The target is a colicin immunity domain-containing protein from Campylobacter, and the binder is an antibody Fv, a heavy and a light variable domain. The chemical problem is a site of two characters. Aromatic side chains on the target's helices offer a greasy surface that wants to be covered, but a cluster of glutamates lies right beside it, and any binder that buries those acids must give them a positive charge or a hydrogen bond. At the far edge, a loop adds a smaller, mostly nonpolar patch. Everything below, structures and outcomes alike, was computed by a predictive model, and nothing has been tested at the bench.

Target sequence: MMILLNTINGSSFVIYNNFLTLMKDFANDKIDASTYQTQFFKLLHKNDGFFNNYYDVMQSLFYDVEEYCPIKELRNAGEIDEIALKNSTINTLNQIKP

Starting binder sequences: VH: EVQLQQSGAELVKPGASVKLSCKASGYTSTFYLMHWVKQRPGRGLEWIGRIDTFFGRAKYNLKFKSKATLTVDKPSSTAYMQLSSLTSEDSAVYYCARSDGDDNGALEYWGQGTTLTVSS VL: QAVVTQESALTTSPGETVTLTCRSSTGAVSTSFHANWVQEKPRHLFTGLIGGNTNRLPGVPARFSGSLIGNKAALTITGAQTEDEAIYFCALYVSARTVFGGGTKLTVL

Here is the predicted structure of the unmutated complex.
């Protein structure tokens, strides 16, 4: 479930409580990579059991979310950009059973 | 309330290794990040690295990658940092600091520090 | 690697508003960096104040606020108190890595 909050300047803040919805919204360009990373870690803190059902694939995705670096000049070897993170997310979605 | 209790002061000889501990108590989630920080007088704070408590994956400041090894023991809620090949430059106070927040970079809770002295 | 720069020292008085700043050698501090603020009091007492540029951590007094001002992260103390005399560290977080600034010694006279 997603809760949208609009601000005076027209910006929306998205709050996620479900990993699948978060991943699909990022894969479909509804949110940017920085928002995706922040909300991903927020959901991990709550741990609603989703990772237990899909441990190996979600572990791999978690590593890629950690390695995302939005600033090219700070990006160390092995760190990834938004395109690579999106591809990783799409690949993970394709492996998760409905 | 979360509390972080670190292991006691260490006096060790150059070339040795030491393993420092940081035990979390109080309300604890199944996922959080434990950061390790070095403080020497007049040199401020240096981030050593951090480890997540769910997958056990560590990420290091490149300066410390060959010096420090981070691990966790989930059943005891204890994080560890091993420092190898000790020199006098490793003499410092070492802190653990915990992130439970949105961006994993928040340093919400701090341990009391462990003083390490490397002396001939 | 990034170098994080803070004022070395600032002096204020009880009741005054003071702003501490934090900048990165790699450019503007923006929403892609997450600035965190930590207070060090005597006898190595560390307390987290701000996470994610602006989020006041639980239990932190309302006089502390975090913001982005121009190209910098800022910690503002509105109505400084004598117990706010401390060292304040900025920590910039990106890609699961943290870089500390040198710390600002705040004196409250």
């Amino acid at each position: 479930m997603m809760i949208l909050l609009n601000t005076i300047n027209g910006s929306s803040f998205v709050i996620y409580n479900n990993f699948l919805t978060l991943m699909k919204d990022f894969a479909n360009d509804k949110i940017d990579a920085s928002t995706y990373q922040t909300q991903f870690f927020k959901l991990l803190h709550k741990n609603d059991g989703f990772f237990n059902n899909y441990y190996d694939v979600m572990q791999s995705l978690f590593y890629d979310v950690e390695e995302y670096c939005p600033i090219k000049e700070l990006r160390n070897a092995g760190e990834i950009d938004e395109i690579a993170l999106k591809n990783s997310t799409i690949n993970t979605l394709n492996q998760i059973k409905p | 309330e979360v509390q972080l209790q670190q292991s006691g002061a260490e006096l060790v000889k150059p070339g040795a290794s030491v393993k420092l501990s940081c035990k979390a108590s109080g309300y604890t989630s199944t996922f959080y990040l434990m950061h390790w920080v070095k403080q020497r007088p007049g040199r401020g704070l240096e981030w050593i690295g951090r480890i997540d408590t769910f997958f056990g994956r560590a990420k290091y400041n490149l300066k410390f990658k060959s010096k420090a090894t981070l691990t966790v023991d989930k059943p005891s809620s204890t994080a560890y940092m091993q420092l190898s090949s000790l020199t006098s430059e490793d003499s410092a106070v070492y802190y653990c600091a915990r992130s439970d927040g949105d961006d994993n970079g928040a340093l919400e809770y701090w341990g009391q520090g462990t003083t390490l002295t490397v002396s001939s | 690697q990034a170098v994080v720069t803070q004022e070395s020292a600032l002096t204020t008085s009880p009741g005054e508003t003071v702003t501490l700043t934090c900048r990165s050698s790699t450019g503007a501090v923006s929403t892609s960096f997450h600035a965190n603020w930590v207070q060090e009091k005597p006898r190595h007492l560390f307390t987290g104040l701000i996470g994610g540029n602006t989020n006041r951590l639980p239990g932190v007094p309302a006089r502390f606020s975090g913001s982005l001002i121009g190209n910098k992260a800022a910690l503002t103390i509105t109505g400084a108190q004598t117990e706010d005399e401390a060292i304040y560290f900025c920590a910039l977080y990106v890609s699961a890595r943290t870089v500390f600034g040198g710390g600002t010694k705040l004196t409250v006279l």

Residues are counted straight along each chain, not by an antibody numbering scheme. In the starting model the heavy chain covers most of the site. Its F31, F54 and F55 sit among the target's L44, H45, F51, Y55, Q59 and F62, while its R50, R57 and K59 form salt bridges with the target's E66, E67 and E79. The light chain holds the edge, with F33 on I71 and L74, V94 on P70, and R97 bridging to E79.

## Round 1: heavy D52V and heavy D100S

The mutations D52V, in the second heavy-chain loop, and D100S, in the third, were made together. The pair is predicted to be neutral, and the running best remained the starting design. D52 had rested on the target's F62 with its negative charge close to E66. V52 kept the F62 contact and removed that like charge. D100 had only grazed H45, and S100 had no steady partner. Relief from repulsion at E66 may have been offset by losses nearby, since heavy R57 no longer packed on E67 or bonded to the backbone of Y63.

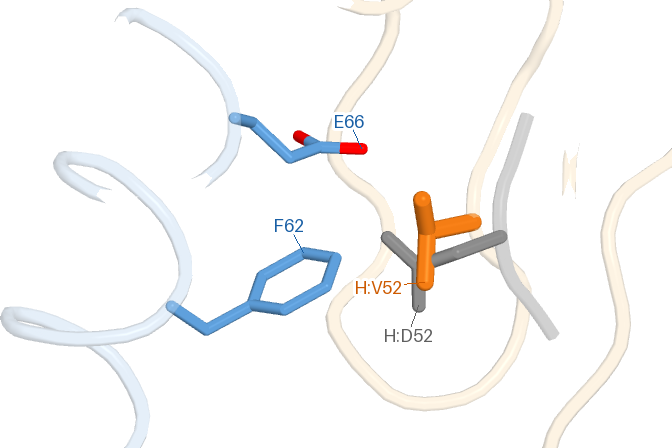
Close-up of heavy D52V beside target residues F62 and E66, with the old side chain in gray, the new one in orange and the target in blue. Each close-up shows one of several predicted models, with close polar atoms joined by dashes; the discussion ignores those that don't recur across predictions.

## Round 2: heavy N104S

N104S shortened a polar side chain in the third heavy-chain loop. It is predicted to be neutral, and the running best stayed as it was. N104 had packed against the target's F41, and S104 reached nothing steadily. F41 was not left bare, however, because heavy F31 and L33 both came to rest on it. That substitution of one cover for another probably explains the even result.

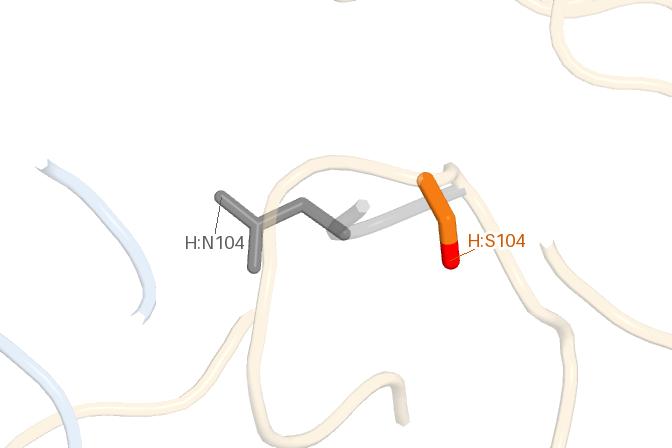
Close-up of heavy N104S, with the old binder laid onto the new pose and no target residue close enough to be drawn.

## Round 3: heavy S29N

S29N placed a larger polar side chain in the first heavy-chain loop. The model expects no real change in affinity, so the mutation was not carried forward. S29 had just brushed the target's H45, whereas N29 packed against it and formed a hydrogen bond. One more polar contact at this spot seems to add little.

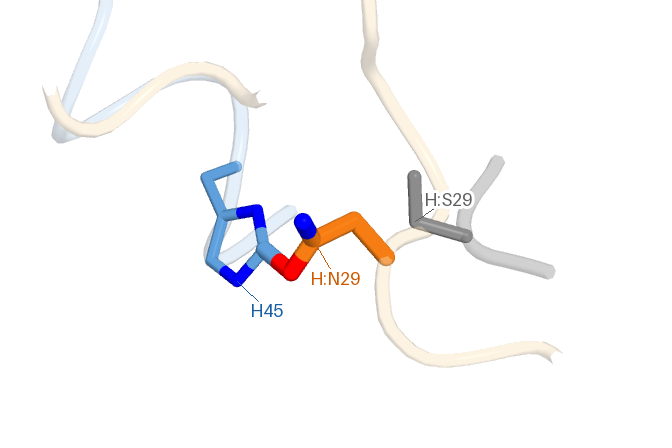
Close-up of heavy S29N beside target residue H45.

## Round 4: heavy R57Y and light S95G

R57Y, in the second heavy-chain loop, was combined with S95G, in the third light-chain loop. Together they are predicted to be beneficial, and both entered the running best. R57 had formed salt bridges with the target's E66 and E67, packed on Y63 and E67, and bonded to the backbone of Y63. Y57 gave up the charge but lay across F62, Y63, E66 and E67, with a hydrogen bond to E67. On the light chain, S95 lost its bond to the backbone of Y68 and its packing on C69, while neighboring V94 spread onto I71 and L74. A tyrosine can serve both the aromatic and the acidic side of this site, which may be why the pair did well, though the two mutations were not separated.

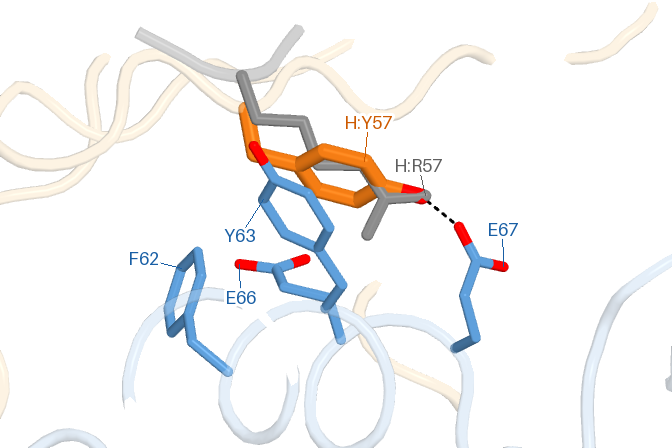
Close-up of heavy R57Y beside target residues F62, Y63, E66 and E67.

## Round 5: heavy N104D and light H34F

N104D put a negative charge in the third heavy-chain loop, and H34F put an aromatic ring in the first light-chain loop. The pair is predicted to be neutral, leaving the running best unchanged. N104 had packed on the target's F41, while D104 moved over to T38. H34 had scarcely met T38, and F34 packed against it. Contact was exchanged more than gained, which fits the flat outcome.

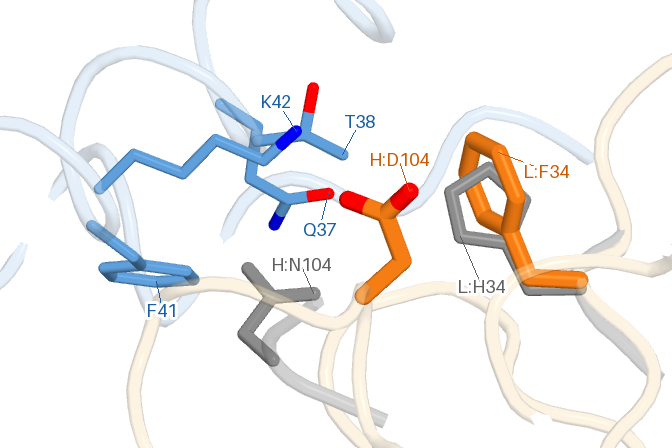
Close-up of heavy N104D and light H34F beside target residues Q37, T38, F41 and K42.

## Round 6: light F33M and light A96S

F33M, in the first light-chain loop, came with A96S, in the third. The combination is expected to enhance affinity, and both mutations joined the running best. F33 had covered the target's I71 and L74, and M33 kept only I71. A96 had lain near Q37, E66 and Y68 without a firm contact. S96 formed hydrogen bonds to Q37 and E66, including one to the backbone of E66, and packed on E66 as well. The new hydroxyl beside an acid is the likelier source of the gain, but the pair leaves this unproven.

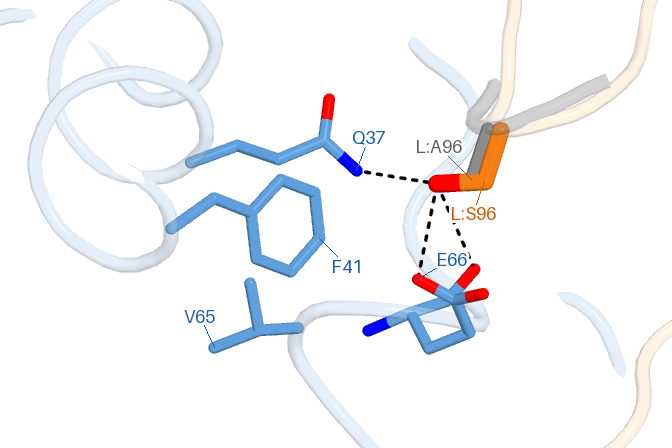
Close-up of light A96S beside target residues Q37, F41, V65 and E66.

## Round 7: heavy R98G and light S96K

R98G, at the base of the third heavy-chain loop, was joined to S96K on the light chain. The model rates the pair neutral, and neither was carried forward. R98 had no steady target contact before or after. At position 96, serine's hydrogen bonds gave way to a lysine that packed on the target's Q37 and E66 and formed a salt bridge with E66. A positive charge beside a glutamate is a reasonable replacement for those bonds, which suits a result with no clear change.

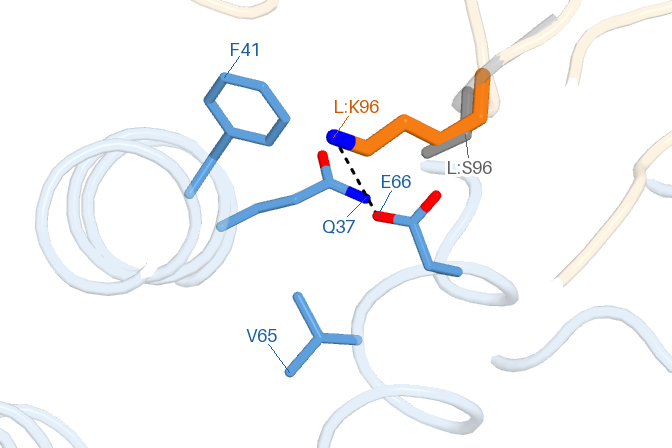
Close-up of light S96K beside target residues Q37, F41, V65 and E66.

## Round 8: light S32G and light S96D

S32G, in the first light-chain loop, was tried with S96D, in the third. This pair is predicted to be deleterious, so the running best was kept. S32 had packed on the target's P70, and G32 made only slight contact there. S96 had bonded to Q37 and E66, but D96 packed on F41 and brought its negative charge close to E66. Heavy K59 also lost its salt bridge with E67. Repulsion between like charges at E66 is the plainest suspect, although S32G may have contributed.

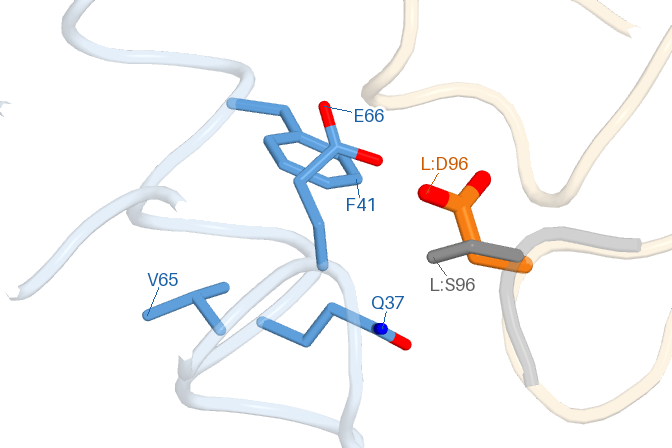
Close-up of light S96D beside target residues Q37, F41, V65 and E66.

## Round 9: heavy S29Y

S29Y put a bulky aromatic at the position where asparagine had been tried. It is predicted to be strongly deleterious, and it was dropped. In the running best, S29 packed on the target's H45 and hydrogen-bonded to both its side chain and its backbone. Y29 had no steady contact at all. Its neighbor F31 also lost F41, L44 and its own backbone bond to H45. Tyrosine is probably too large for this spot, and it seems to have disturbed the loop around it.

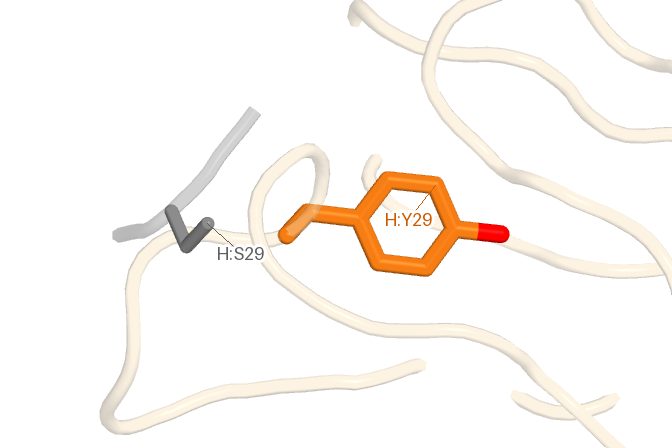
Close-up of heavy S29Y, with the old binder laid onto the new pose and no target residue close enough to be drawn.

## Round 10: heavy F54Y and heavy Y57W

F54Y and Y57W both altered aromatic residues in the second heavy-chain loop. Together they are expected to reduce affinity, and the running best stood. Y54 kept the target's Y55, also touched F51, and gained a hydrogen bond to N52. W57 still lay on F62, Y63 and E66 but lost both its packing on E67 and its hydrogen bond there. That missing link to E67 may account for the decline, though the two changes came together.

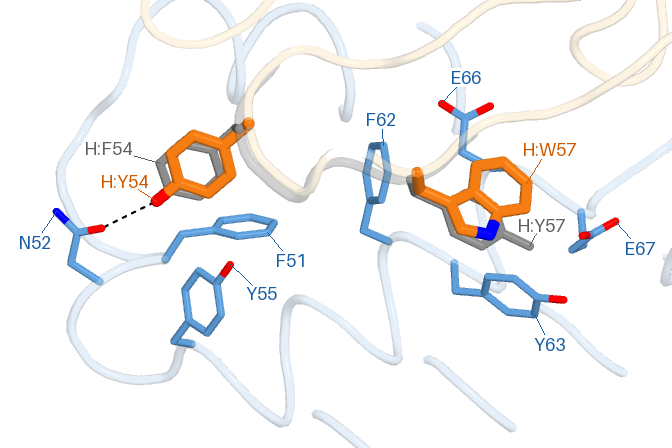
Close-up of heavy F54Y and heavy Y57W beside target residues F51, N52, Y55, F62, Y63, E66 and E67.

## Round 11: heavy Y57H and light S32G

Y57H returned to the same heavy-chain position, this time paired with light S32G. The pair is predicted to be deleterious and was not kept. Y57 had spanned the target's F62, Y63, E66 and E67. H57 packed only on Y63, with a hydrogen bond to E66 in place of the one to E67. G32 again made little of P70, and light S96 lost its bond to the side chain of E66. Histidine's smaller ring covers less of the surface, a likely part of the cost.

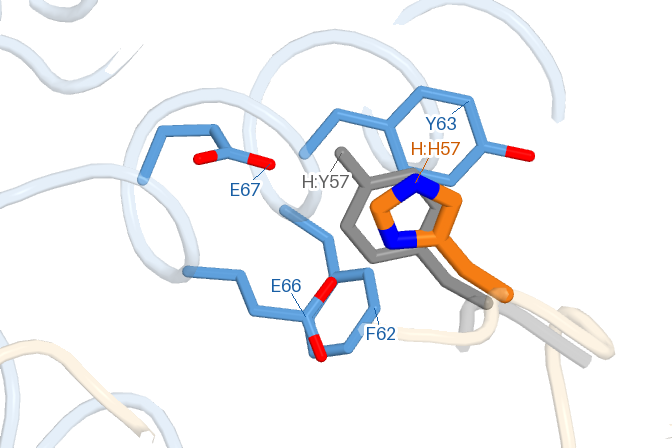
Close-up of heavy Y57H beside target residues F62, Y63, E66 and E67.

## Round 12: heavy Y57R and light M33Y

Y57R restored the starting arginine, while M33Y put an aromatic in the first light-chain loop. This combination too is predicted to be deleterious, and the running best did not change. R57 regained salt bridges with the target's E66 and E67 and a bond to the backbone of Y63, but it no longer packed on F62. Y33 covered I71 and L74, where M33 had touched only I71. Charge alone seems a poor trade for tyrosine's aromatic cover, with the caveat that M33Y was never tested by itself.

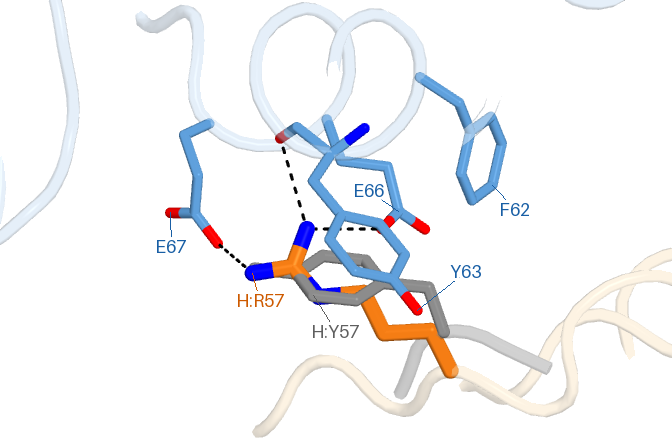
Close-up of heavy Y57R beside target residues F62, Y63, E66 and E67.

## Round 13: heavy D52T and light V94I

D52T, in the second heavy-chain loop, was paired with V94I, in the third light-chain loop. Affinity is expected to fall, so neither was adopted. T52 still packed on the target's F62, as D52 had. I94 held I71 and L74 but lost P70. Farther off, heavy S29 lost its hydrogen bonds to H45, and F31 came away from F62. The local changes are small, and the contacts do not show which mutation led to the wider losses.

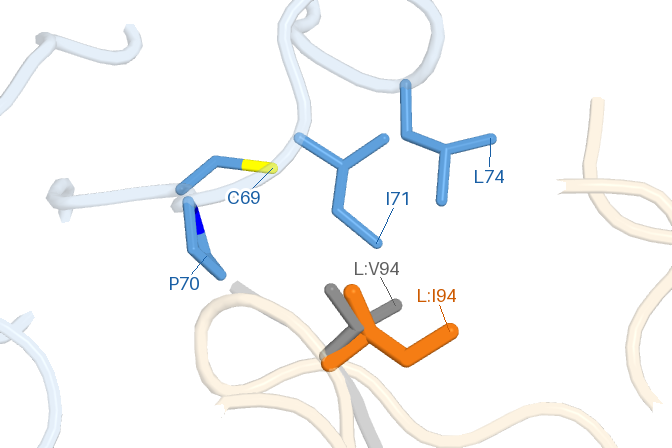
Close-up of light V94I beside target residues C69, P70, I71 and L74.

## Round 14: heavy L33F

L33F enlarged a nonpolar side chain in the first heavy-chain loop. It is predicted to be beneficial and became part of the running best. L33 had barely met the target's E66, while F33 packed on F41, F62 and E66. Since this mutation was made alone, the gain belongs to it, and the likely reason is a larger aromatic surface set against the target's own phenylalanines.

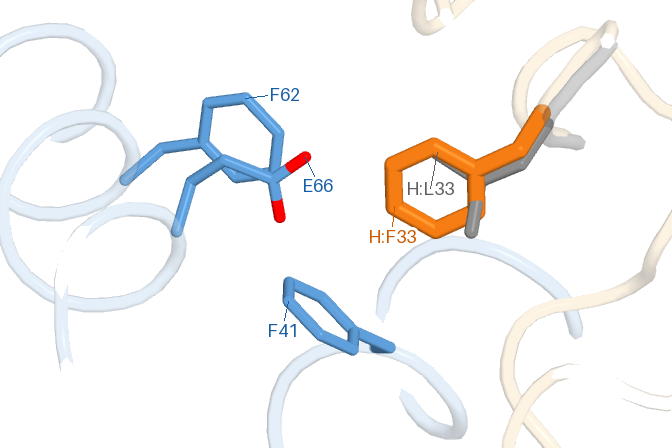
Close-up of heavy L33F beside target residues F41, F62 and E66.

## Round 15: heavy F54D and heavy K59V

F54D and K59V changed two contact residues of the second heavy-chain loop at once. The pair is predicted to be strongly deleterious, and the running best was retained. F54 had packed on the target's G49, F51 and Y55, and D54 held none of them. K59 had formed salt bridges with E67 and E79 and bonded to the backbone of E66, all of which V59 lost. The whole pose shifted, and F33 came off F62 and E66. Removing an aromatic from a greasy patch and a positive charge from an acidic one would each be expected to hurt, but their shares cannot be separated.

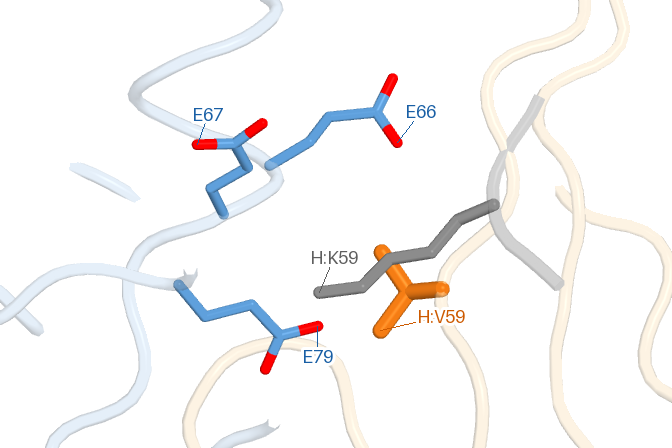
Close-up of heavy K59V beside target residues E66, E67 and E79.

## Round 16: heavy R98V and light S32G

R98V, in the third heavy-chain loop, was made with light S32G. The pair is predicted to be neutral, and the running best carried on without it. R98 had only grazed the target's H45, and V98 did not hold it either. S32 had packed on P70, where G32 made just light contact with P70 and S34. Both positions appear to lie at the margin of the interface, so little was at stake.

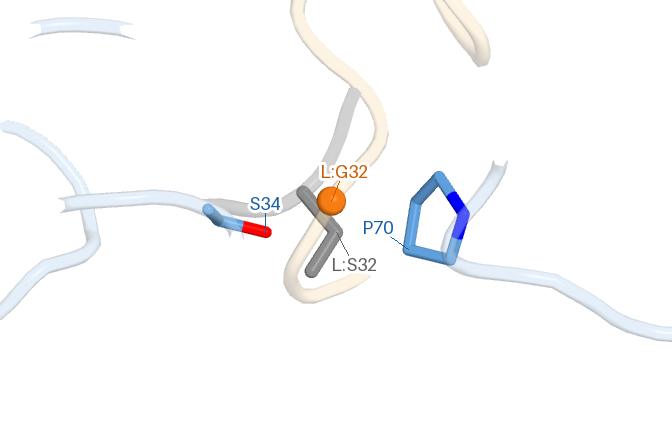
Close-up of light S32G beside target residues S34 and P70.

## Round 17: heavy F54Y

F54Y was made here without a partner. It is predicted to be neutral, so F54 stayed in the running best. F54 had packed on the target's G49, F51 and Y55. Y54 kept Y55, shifted to F50, and added a hydrogen bond to N52. The ring remained and the contacts were largely exchanged, which probably explains the balance.

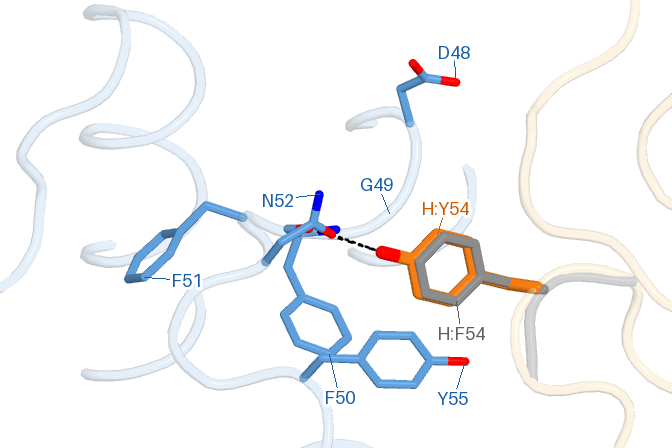
Close-up of heavy F54Y beside target residues D48, G49, F50, F51, N52 and Y55.

## The final design

The best design overall is the one that emerged from round 14. It carries heavy L33F and R57Y with light F33M, S95G and A96S, and it is predicted to be a large improvement on the start.

Final binder sequences: VH: EVQLQQSGAELVKPGASVKLSCKASGYTSTFYFMHWVKQRPGRGLEWIGRIDTFFGYAKYNLKFKSKATLTVDKPSSTAYMQLSSLTSEDSAVYYCARSDGDDNGALEYWGQGTTLTVSS VL: QAVVTQESALTTSPGETVTLTCRSSTGAVSTSMHANWVQEKPRHLFTGLIGGNTNRLPGVPARFSGSLIGNKAALTITGAQTEDEAIYFCALYVGSRTVFGGGTKLTVL

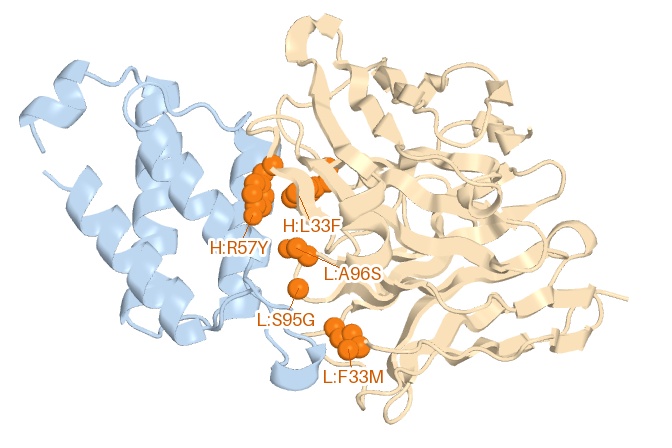
The whole final complex, with the target in pale blue, the binder in pale orange and the side chains that differ from the start shown as orange spheres.

## What this target wants from a binder

The predictions favor a heavy chain that lays aromatic side chains over the target's F41, F51, Y55 and F62. Phenylalanine at heavy 33 has the clearest support, having been tested alone. Position 54 accepts phenylalanine or tyrosine, while aspartate there was part of a strongly unfavorable pair. F31 and F55 were never varied, so their importance rests on their contacts alone.

Beside the target's E66 and E67, tyrosine at heavy 57 is favored because it joins aromatic cover to a hydrogen bond. Tryptophan, histidine and arginine all fared worse there, though always with a second mutation. Positive charge still has a place around the acids: heavy R50 and K59 and light R97 form salt bridges in the final model, and losing K59 coincided with a large predicted drop.

Light 96 suits a side chain that can satisfy E66. Serine and lysine both look acceptable, and aspartate is best avoided, although it was tested only alongside S32G. Heavy 29 wants something small and polar such as serine or asparagine, not tyrosine. At the light-chain edge, V94 and M33 give modest nonpolar cover to P70, I71 and L74. Heavy 98 and 104 and light 32 appear tolerant, which makes them weaker places to look for gains. Heavy 52 remains unsettled, because valine and threonine were each tried only in combination and gave different outcomes.